# Nanobody substitutions at the surface of a cytochrome c

The surface that the binder covered was a patch of short helical stretches and adjoining loops on a cytochrome c from Alcaligenaceae. It mixed lysines and acidic residues with valines, prolines, alanines and glycines. The binder was a nanobody (VHH) of 124 residues.

Target sequence: MKFAFAFAGLSLLVSSAAWANDAQLQRGKELFVSKAVPACAVCHTLKDAGSQGAIGPNLDELKPSADRIMKVLKDGMGAMPSFANSLSQEDMEAVTAYVVKSTGQ

Starting nanobody: QVKLEESGGGLVQAGGSLRLSCAASERLSSDDEMAWFRQAPGAEREFVAVIKWDGGRTYYADSVKGRFTISRDNAKVTVYLQMNNLKREDTAVYFCAVAVVLRPEGRLRVRRYWGQGTQVTVSS

Predicted complex (target, then binder):
């Protein structure tokens, strides 16, 4: 009789986190494939986006950290432009979340 | 499959101008974009300019901003790169690219196609 009482609270927390991430991930994918200028998919390989870019790194192989992606989006790097003037902080976070999720992190 | 045909490359003196053209074999939608990239000898291919096919938004690499202008002709499905005040560091093979946005069953996919490249050589 002592096994039935310990489970309701944990399930609710997981459900809330999953919903918030889904909206952000959808926005991130839209930015990656089309809404960013230039679109990230033009230069980068990312299997989930159906992109096969050779200009920039293959993101499935690189598996960049969230902090690395944010820094590069803000500052640019080499041939990759800065997006700080064309994407909001929220949009840069959405792209970052999408890339992290899509690369298996 | 979208085929891209580039033209307009050649030899030009520093300070001169060239206009590149790139024609696509299929119509594009408003979410699609066309871009120019370039690759100098021994360097990685780098972004130059992009235009969204809705005709609104453009973006330029810092190294060409104010000197290069990207434009399009929707009816001819052609993108242009007007290059002014050319410098020796602009010497490269220039590649046209198109990103076609697809929504099979509502899921976003992108296909990218490249032209064969056209040589631009800027002499002093």
């Amino acid at each position: 009789m002592k096994f039935a009482f310990a489970f309701a609270g944990l399930s609710l927390l997981v459900s809330s986190a999953a919903w918030a991430n889904d909206a952000q991930l959808q926005r991130g994918k839209e930015l990656f494939v089309s809404k960013a200028v230039p679109a990230c998919a033009v230069c980068h390989t990312l299997k989930d986006a159906g992109s096969q870019g050779a200009i920039g790194p293959n993101l499935d192989e690189l598996k960049p950290s969230a902090d690395r992606i944010m820094k590069v989006l803000k500052d640019g790097m080499g041939a990759m432009p800065s997006f700080a003037n064309s994407l909001s902080q929220e949009d840069m976070e959405a792209v970052t979340a999408y890339v992290v999720k899509s690369t298996g992190q | 499959q979208v085929k891209l045909e580039e033209s307009g490359g050649g030899l030009v003196q520093a300070g001169g101008s060239l206009r590149l053209s790139c024609a696509a074999s299929e119509r594009l939608s408003s979410d699609d974009e066309m871009a120019w990239f370039r690759q100098a000898p021994g360097a990685e291919r780098e972004f130059v300019a992009v235009i969204k096919w809705d005709g609104g938004r453009t973006y330029y690499a810092d190294s060409v901003k104010g000197r290069f202008t990207i434009s399009r002709d929707n009816a001819k499905v052609t993108v242009y790169l007007q290059m002014n005040n050319l410098k020796r560091e602009d010497t490269a093979v220039y590649f046209c690219a198109v990103a076609v946005v697809l929504r099979p069953e509502g899921r976003l996919r992108v296909r990218r196609y490249w032209g064969q490249g056209t040589q631009v050589t800027v002499s002093s």

All structures and binding outcomes here were computed, not measured. Residues are numbered sequentially along each chain rather than by an antibody scheme. Each variant was made from the running best and compared with it, beginning with the starting design, which could not be placed reliably on the target.

## Y59D

Y59D, in CDR2, left predicted affinity about the same. The substitution exchanged an aromatic ring for a short carboxylate, but neither nanobody docked convincingly, so there were no contacts to compare. The starting design remained the running best.

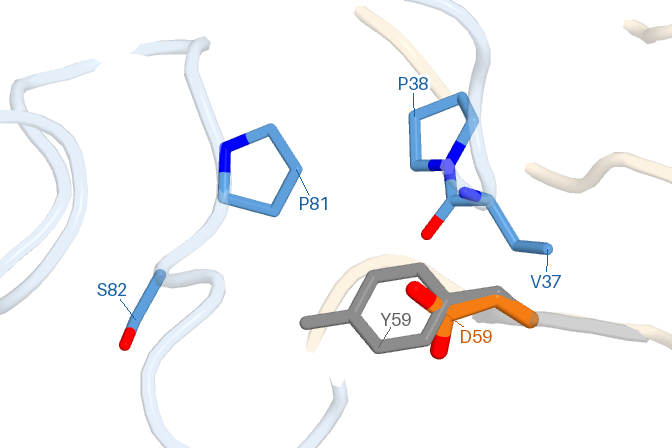
Y59D is shown near target V37, P38, P81 and S82, with the old side chain in gray, the new one in orange and the target's residues in blue. Throughout, dashed lines are the polar contacts of just the one model drawn; the text follows the consensus of the predictions, so the two can differ.

## V110A

With V110A, in CDR3, the modelled interaction got stronger. The nanobody now took up a defined position, with the backbone of its A110 hydrogen-bonded to the backbone of target A49. Such a bond needs the two main chains close together, and trimming the side chain to a methyl group may have eased their approach. This variant became the running best.

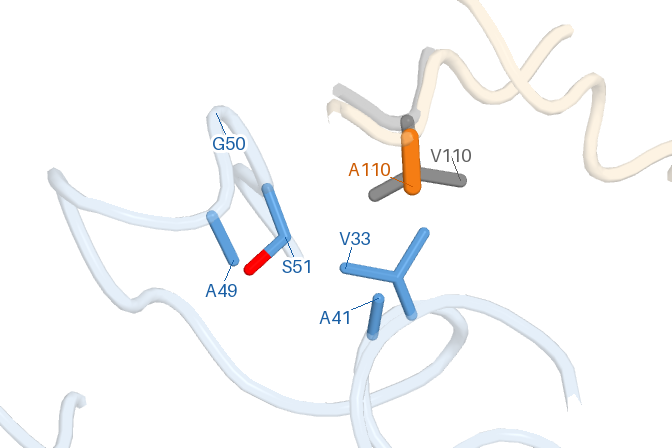
V110A is shown with target V33, A41, A49, G50 and S51.

## R112L

Predicted affinity increased with R112L, also in CDR3. The arginine had hydrogen-bonded to the backbone of target A41, V42 and Q52 and rested against V42, whereas leucine only grazed V42 and G53. Elsewhere, binder D31 gained a backbone hydrogen bond to target S34, and binder V101 lost contact with that serine. The local contacts did not explain the gain, though removing a long, charged side chain may have let the nanobody settle differently. R112L was carried forward.

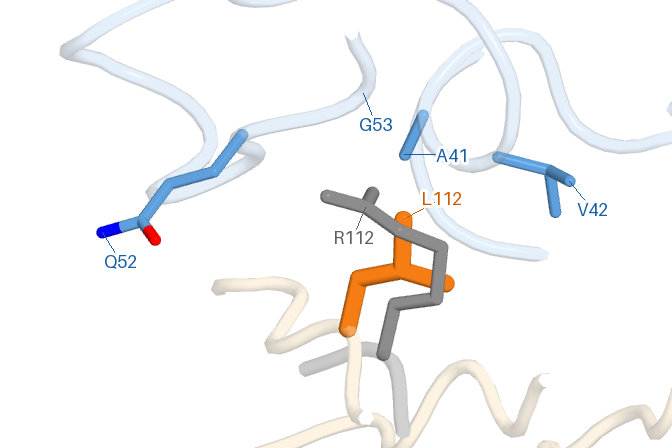
R112L is shown beside target A41, V42, Q52 and G53.

## E33L

The CDR1 substitution E33L made the modelled interaction weaker. Glutamate had lain against target V42, and leucine lay against A39 instead. Binder D31 lost its bond to target S34, and binder K52 came away from target V37. Leucine has no polar group to offer the nearby target backbone, which may have made it a poor fit. It was not kept.

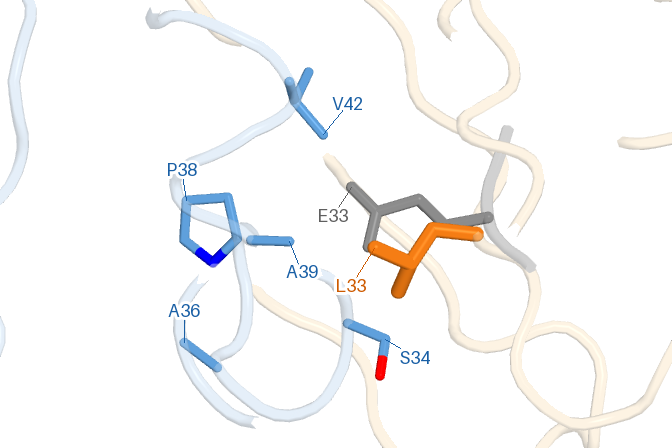
E33L is shown with target S34, A36, P38, A39 and V42.

## A110I

A110I decreased predicted affinity. Isoleucine preserved the main-chain bond to target A49 and added contacts with V33, A41 and S51. However, the hydrogen bonds from binder D31 to target S34 and from binder R109 to the backbone of target K47 disappeared. The branched side chain probably found room at the expense of the fit elsewhere, and alanine stayed.

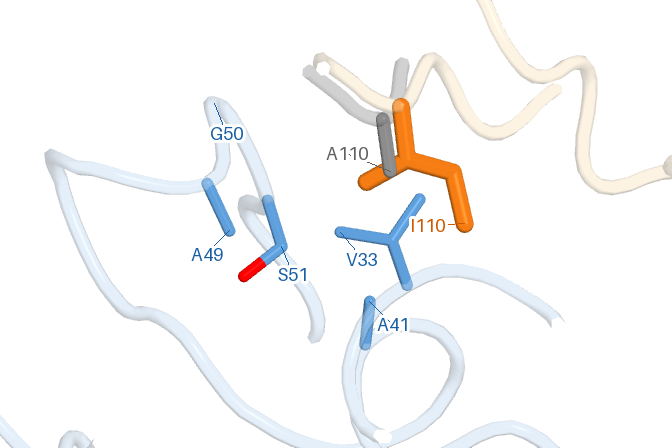
A110I is shown among target V33, A41, A49, G50 and S51.

## R57P + Y59F + V101L + L108F

Combining R57P and Y59F in CDR2 with V101L and L108F in CDR3 made the modelled interaction much weaker. In the running best, binder R57 had touched target V37, and binder Y59 had covered V37, P38 and P81. Binder V101 had met target V33, while binder L108 lay along K29, E30 and V33, with a backbone hydrogen bond to K29. The variant had no dependable binding position. Proline could have distorted CDR2, or the larger CDR3 side chains could have crowded the helix, but no single substitution could be blamed. All were discarded.

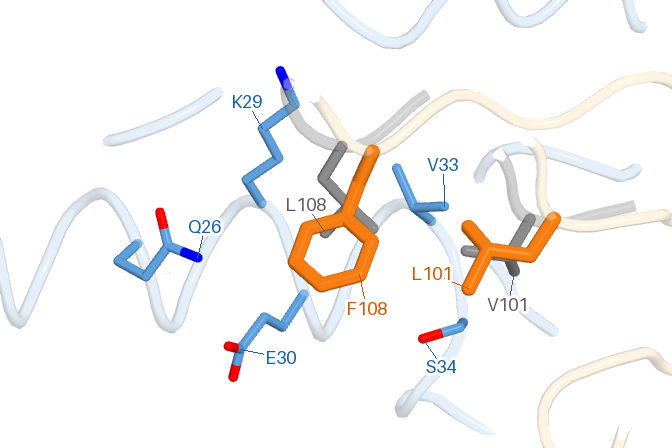
The L108F and V101L substitutions are shown with target Q26, K29, E30, V33 and S34.

## A110R

Predicted affinity fell sharply with A110R. Where alanine had paired its backbone with target A49, arginine left the complex without a credible arrangement. A long, charged side chain was probably hard to accommodate where the chains ran so close. The running best was unchanged.

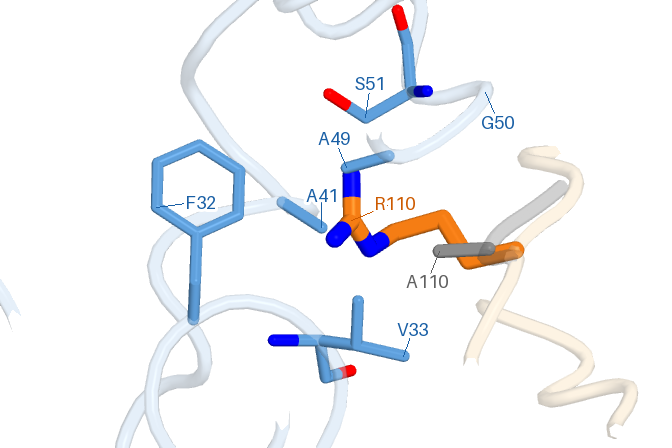
The A110R variant is laid onto the earlier design's pose, with target F32, V33, A41, A49, G50 and S51.

## L108R

L108R weakened the modelled interaction greatly. Arginine still touched target E30 and V33, and it added a salt bridge to E30 and a hydrogen bond to S34. It gave up both leucine's packing against target K29 and the backbone bond to that residue, and binder D31 lost its bond to target S34. The new polar contacts apparently could not replace a snug aliphatic fit along the helix, so leucine was retained.

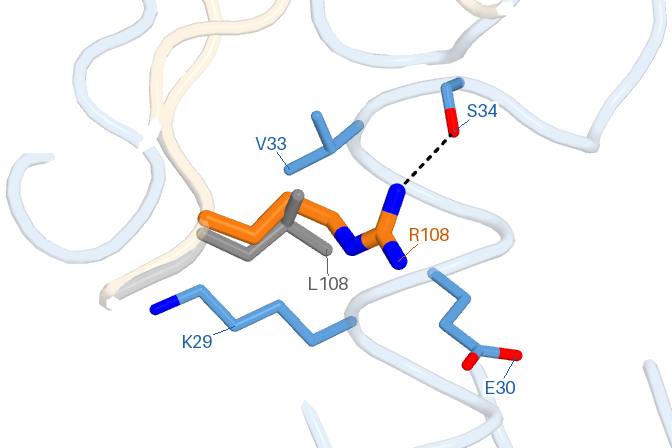
L108R is shown against target K29, E30, V33 and S34.

## K52L

In CDR2, K52L caused a large decrease in predicted affinity. The lysine had hydrogen-bonded to the backbone of target S34 and A36 while lying against V37. With leucine, the nanobody could no longer be placed with any certainty. Lysine offers both a hydrocarbon stem and an amino group that can reach backbone carbonyls, and losing that tip was the likely problem. K52 stayed.

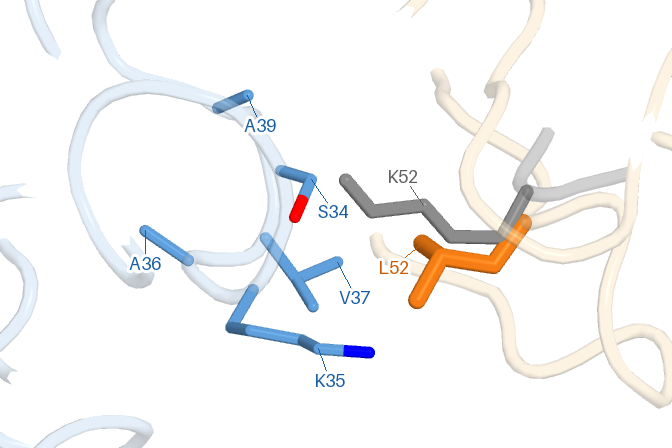
K52L is shown with target S34, K35, A36, V37 and A39.

## A110D

The modelled interaction became far weaker with A110D, which was not kept. No reliable docking remained in which to find alanine's backbone bond to target A49. Aspartate is short, but its carboxylate is costly to shield from water. Since both charges had now fared badly here, the site seemed to prefer a small, neutral residue.

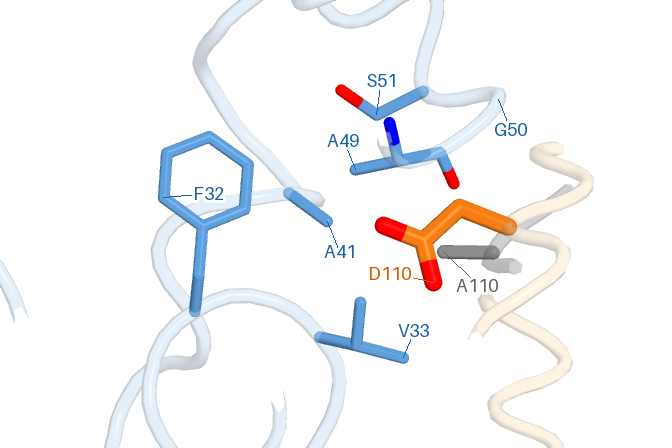
The A110D variant is superimposed on the earlier design's pose, with target F32, V33, A41, A49, G50 and S51.

## V50F

V50F, in CDR2, lowered predicted affinity. Valine had touched target P38, and phenylalanine spread across V37, P38 and V42. Meanwhile binder K52 lost its contact with target V37, and binder D31 its bond to target S34. The ring suited this nonpolar patch chemically, but was perhaps bulky enough to displace its neighbours. Valine remained.

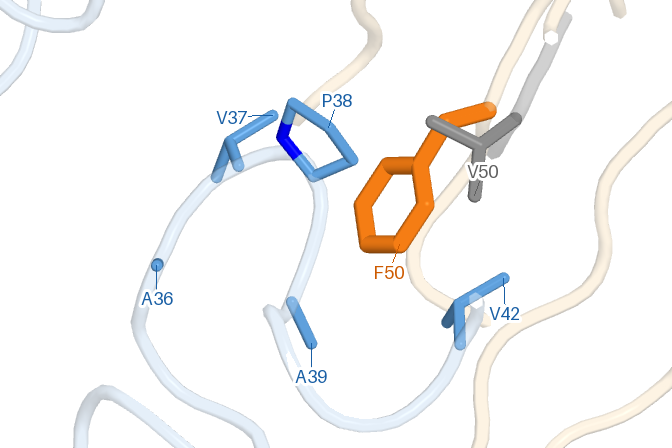
V50F is shown next to target A36, V37, P38, A39 and V42.

## E33Q

E33Q strengthened the modelled interaction. In place of glutamate's contact with target V42, glutamine rested on A39 and hydrogen-bonded to the backbone of S34, A36 and A39. Its amide can donate hydrogen bonds, unlike a carboxylate or a leucine side chain, which plausibly explained the advantage. Binder D31 lost its bond to target S34 here too, so that loss alone did not decide an outcome. This variant became the running best.

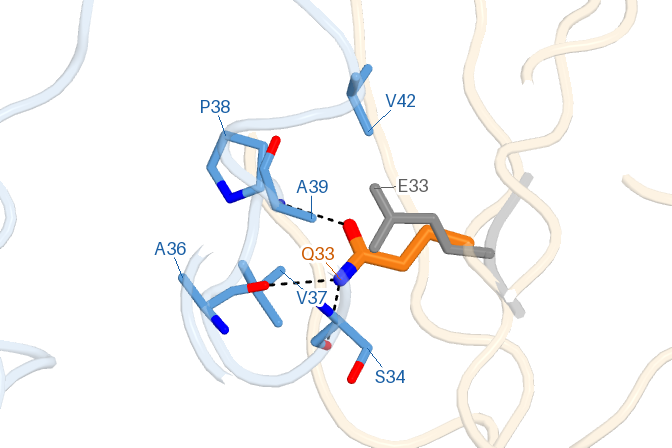
E33Q is shown with target S34, A36, V37, P38, A39 and V42.

## R107D

Predicted affinity was essentially unchanged by R107D, in CDR3. Arginine had formed a salt bridge with target D48 while sitting near the positive charge of target K29. Aspartate paired with K29 instead. Trading one ion pair for another seemed to bring no net benefit, even with the repulsion removed, and the running best kept its arginine.

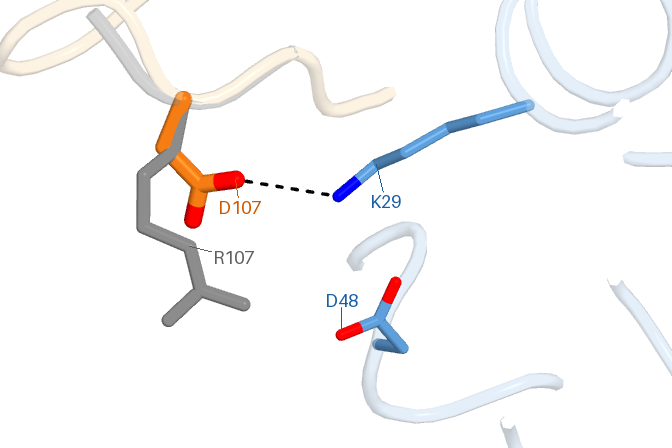
R107D is shown with target K29 and D48.

## D31S + R107K + R109P + A110R

D31S in CDR1, together with R107K, R109P and A110R in CDR3, decreased predicted affinity steeply. Beforehand, binder D31 had formed a salt bridge with target K35, and binder R107 with target D48. Binder R109 had lain over target A49 and G50, beside the main-chain bond of binder A110. The variant had no trustworthy placement and was dropped. A110R had been enough to cause this in an earlier design, so little could be concluded about the other substitutions.

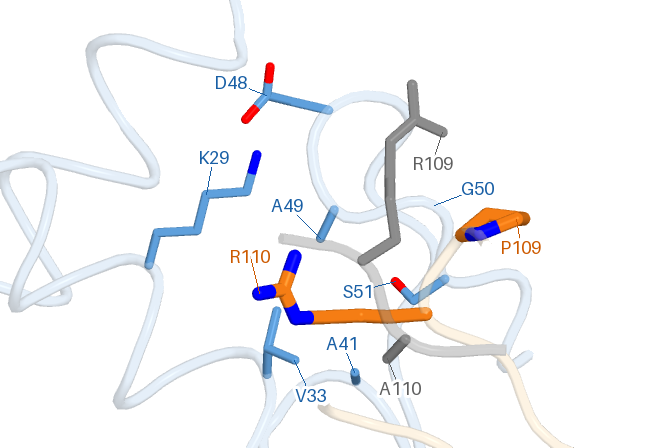
The variant carrying A110R and R109P is laid onto the earlier design's pose, with target K29, V33, A41, D48, A49, G50 and S51.

## V50I + P104D + R107D + L108I

With V50I in CDR2 and P104D, R107D and L108I in CDR3, the modelled interaction got stronger. Binder I50 kept target P38 and reached V42, while binder I108 preserved leucine's contacts with target K29, E30 and V33, including the backbone bond. Binder D107 paired with target K29, and binder position 104 made no lasting contact as either residue. Target S34 also gained hydrogen bonds from binder D31 and K52 and a contact with binder V101.

Modest changes in aliphatic shape may have improved the seating, but no substitution could be credited individually, and R107D alone had been neutral. The whole set entered the running best.

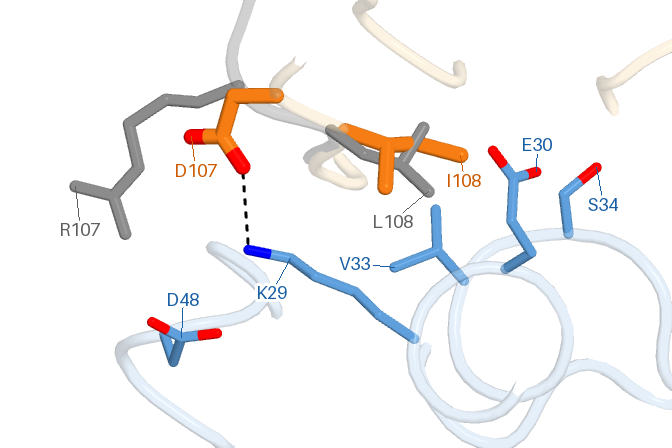
The L108I and R107D substitutions are shown with target K29, E30, V33, S34 and D48.

## R57F + I108H + R109K + L112I

R57F in CDR2, joined by I108H, R109K and L112I in CDR3, brought a large drop in predicted affinity. Binder F57 still touched target V37 but lacked arginine's bond to the K35 backbone. Binder H108 kept target E30 and V33 but lost both the packing and the bond at K29. Binder K109 retained arginine's contacts with target D48, A49 and G50 but brought its charge near K29, while binder I112 sat against target A41 and V42.

Elsewhere, binder D31 traded its bond to target S34 for a salt bridge with K35. Binder K52 lost its bond to the target S34 backbone and approached the positive K35, and binder I50 left target V42. The loss at position 108 echoed L108R, although the cause could not be isolated. None of these substitutions was kept.

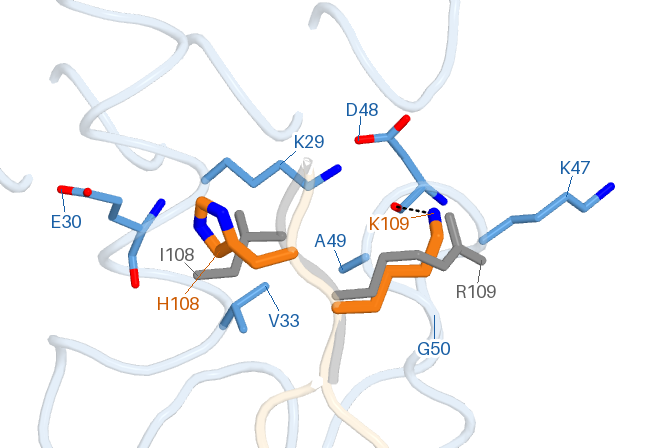
The R109K and I108H substitutions are shown with target K29, E30, V33, K47, D48, A49 and G50.

## R109Y

R109Y left the modelled interaction about as strong as before. Tyrosine stayed against target A49 but gave up arginine's contact with G50 and its hydrogen bond to the D48 backbone. Those contacts seemed dispensable, or else the ring compensated for them. The running best kept R109.

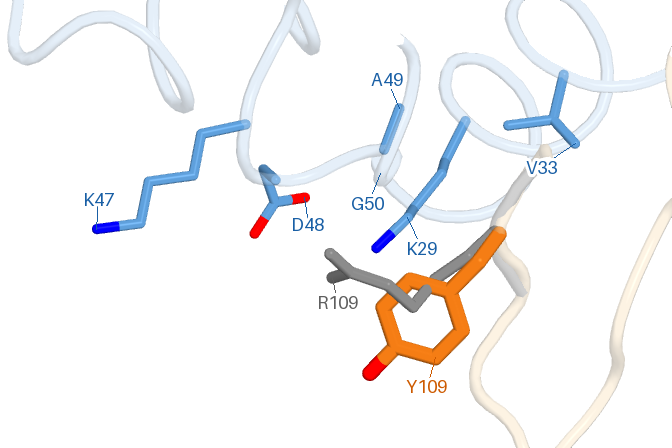
R109Y is shown with target K29, V33, K47, D48, A49 and G50.

## The resulting design

The best design overall carried E33Q + V50I + P104D + R107D + L108I + V110A + R112L. Its predicted affinity was far higher than that of the starting nanobody, and its interface was modelled with confidence.

Final nanobody: QVKLEESGGGLVQAGGSLRLSCAASERLSSDDQMAWFRQAPGAEREFVAIIKWDGGRTYYADSVKGRFTISRDNAKVTVYLQMNNLKREDTAVYFCAVAVVLRDEGDIRARLYWGQGTQVTVSS

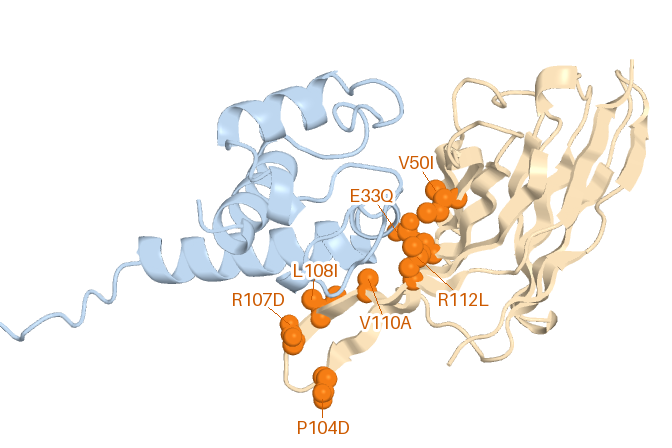
The whole final complex is shown with the target in pale blue, the binder in pale orange and the side chains that differ from the start as orange spheres.

## What the predictions favored on this target

Along the target backbone from S34 to A39, the predictions favored hydrogen-bond donors, namely glutamine at binder position 33 and lysine at 52. Leucine was worse at both. Binder D31 and R57 added further bonds, and binder Y59 covered target V37, P38 and P81. Binder position 50 accommodated valine or isoleucine against target P38, but phenylalanine was disfavored.

In CDR3, the preference was for leucine or isoleucine at 108, lying along target K29, E30 and V33, and for alanine at 110, backbone to backbone with target A49. Arginine at 108 and larger or charged residues at 110 were the substitutions to avoid. Leucine was preferred to arginine at 112, while 107 tolerated either charge and 109 accepted arginine or tyrosine.

Other binder contacts were never tested on their own: V101 against target V33 and S34, R103 paired with target E30 despite the nearby K35, framework F37 against target V42, C43 and I55, and framework R45 against I55. Overall, the predictions favored compact nonpolar side chains and donors that reached the target backbone, and extra contacts from a bulkier residue often came with losses elsewhere.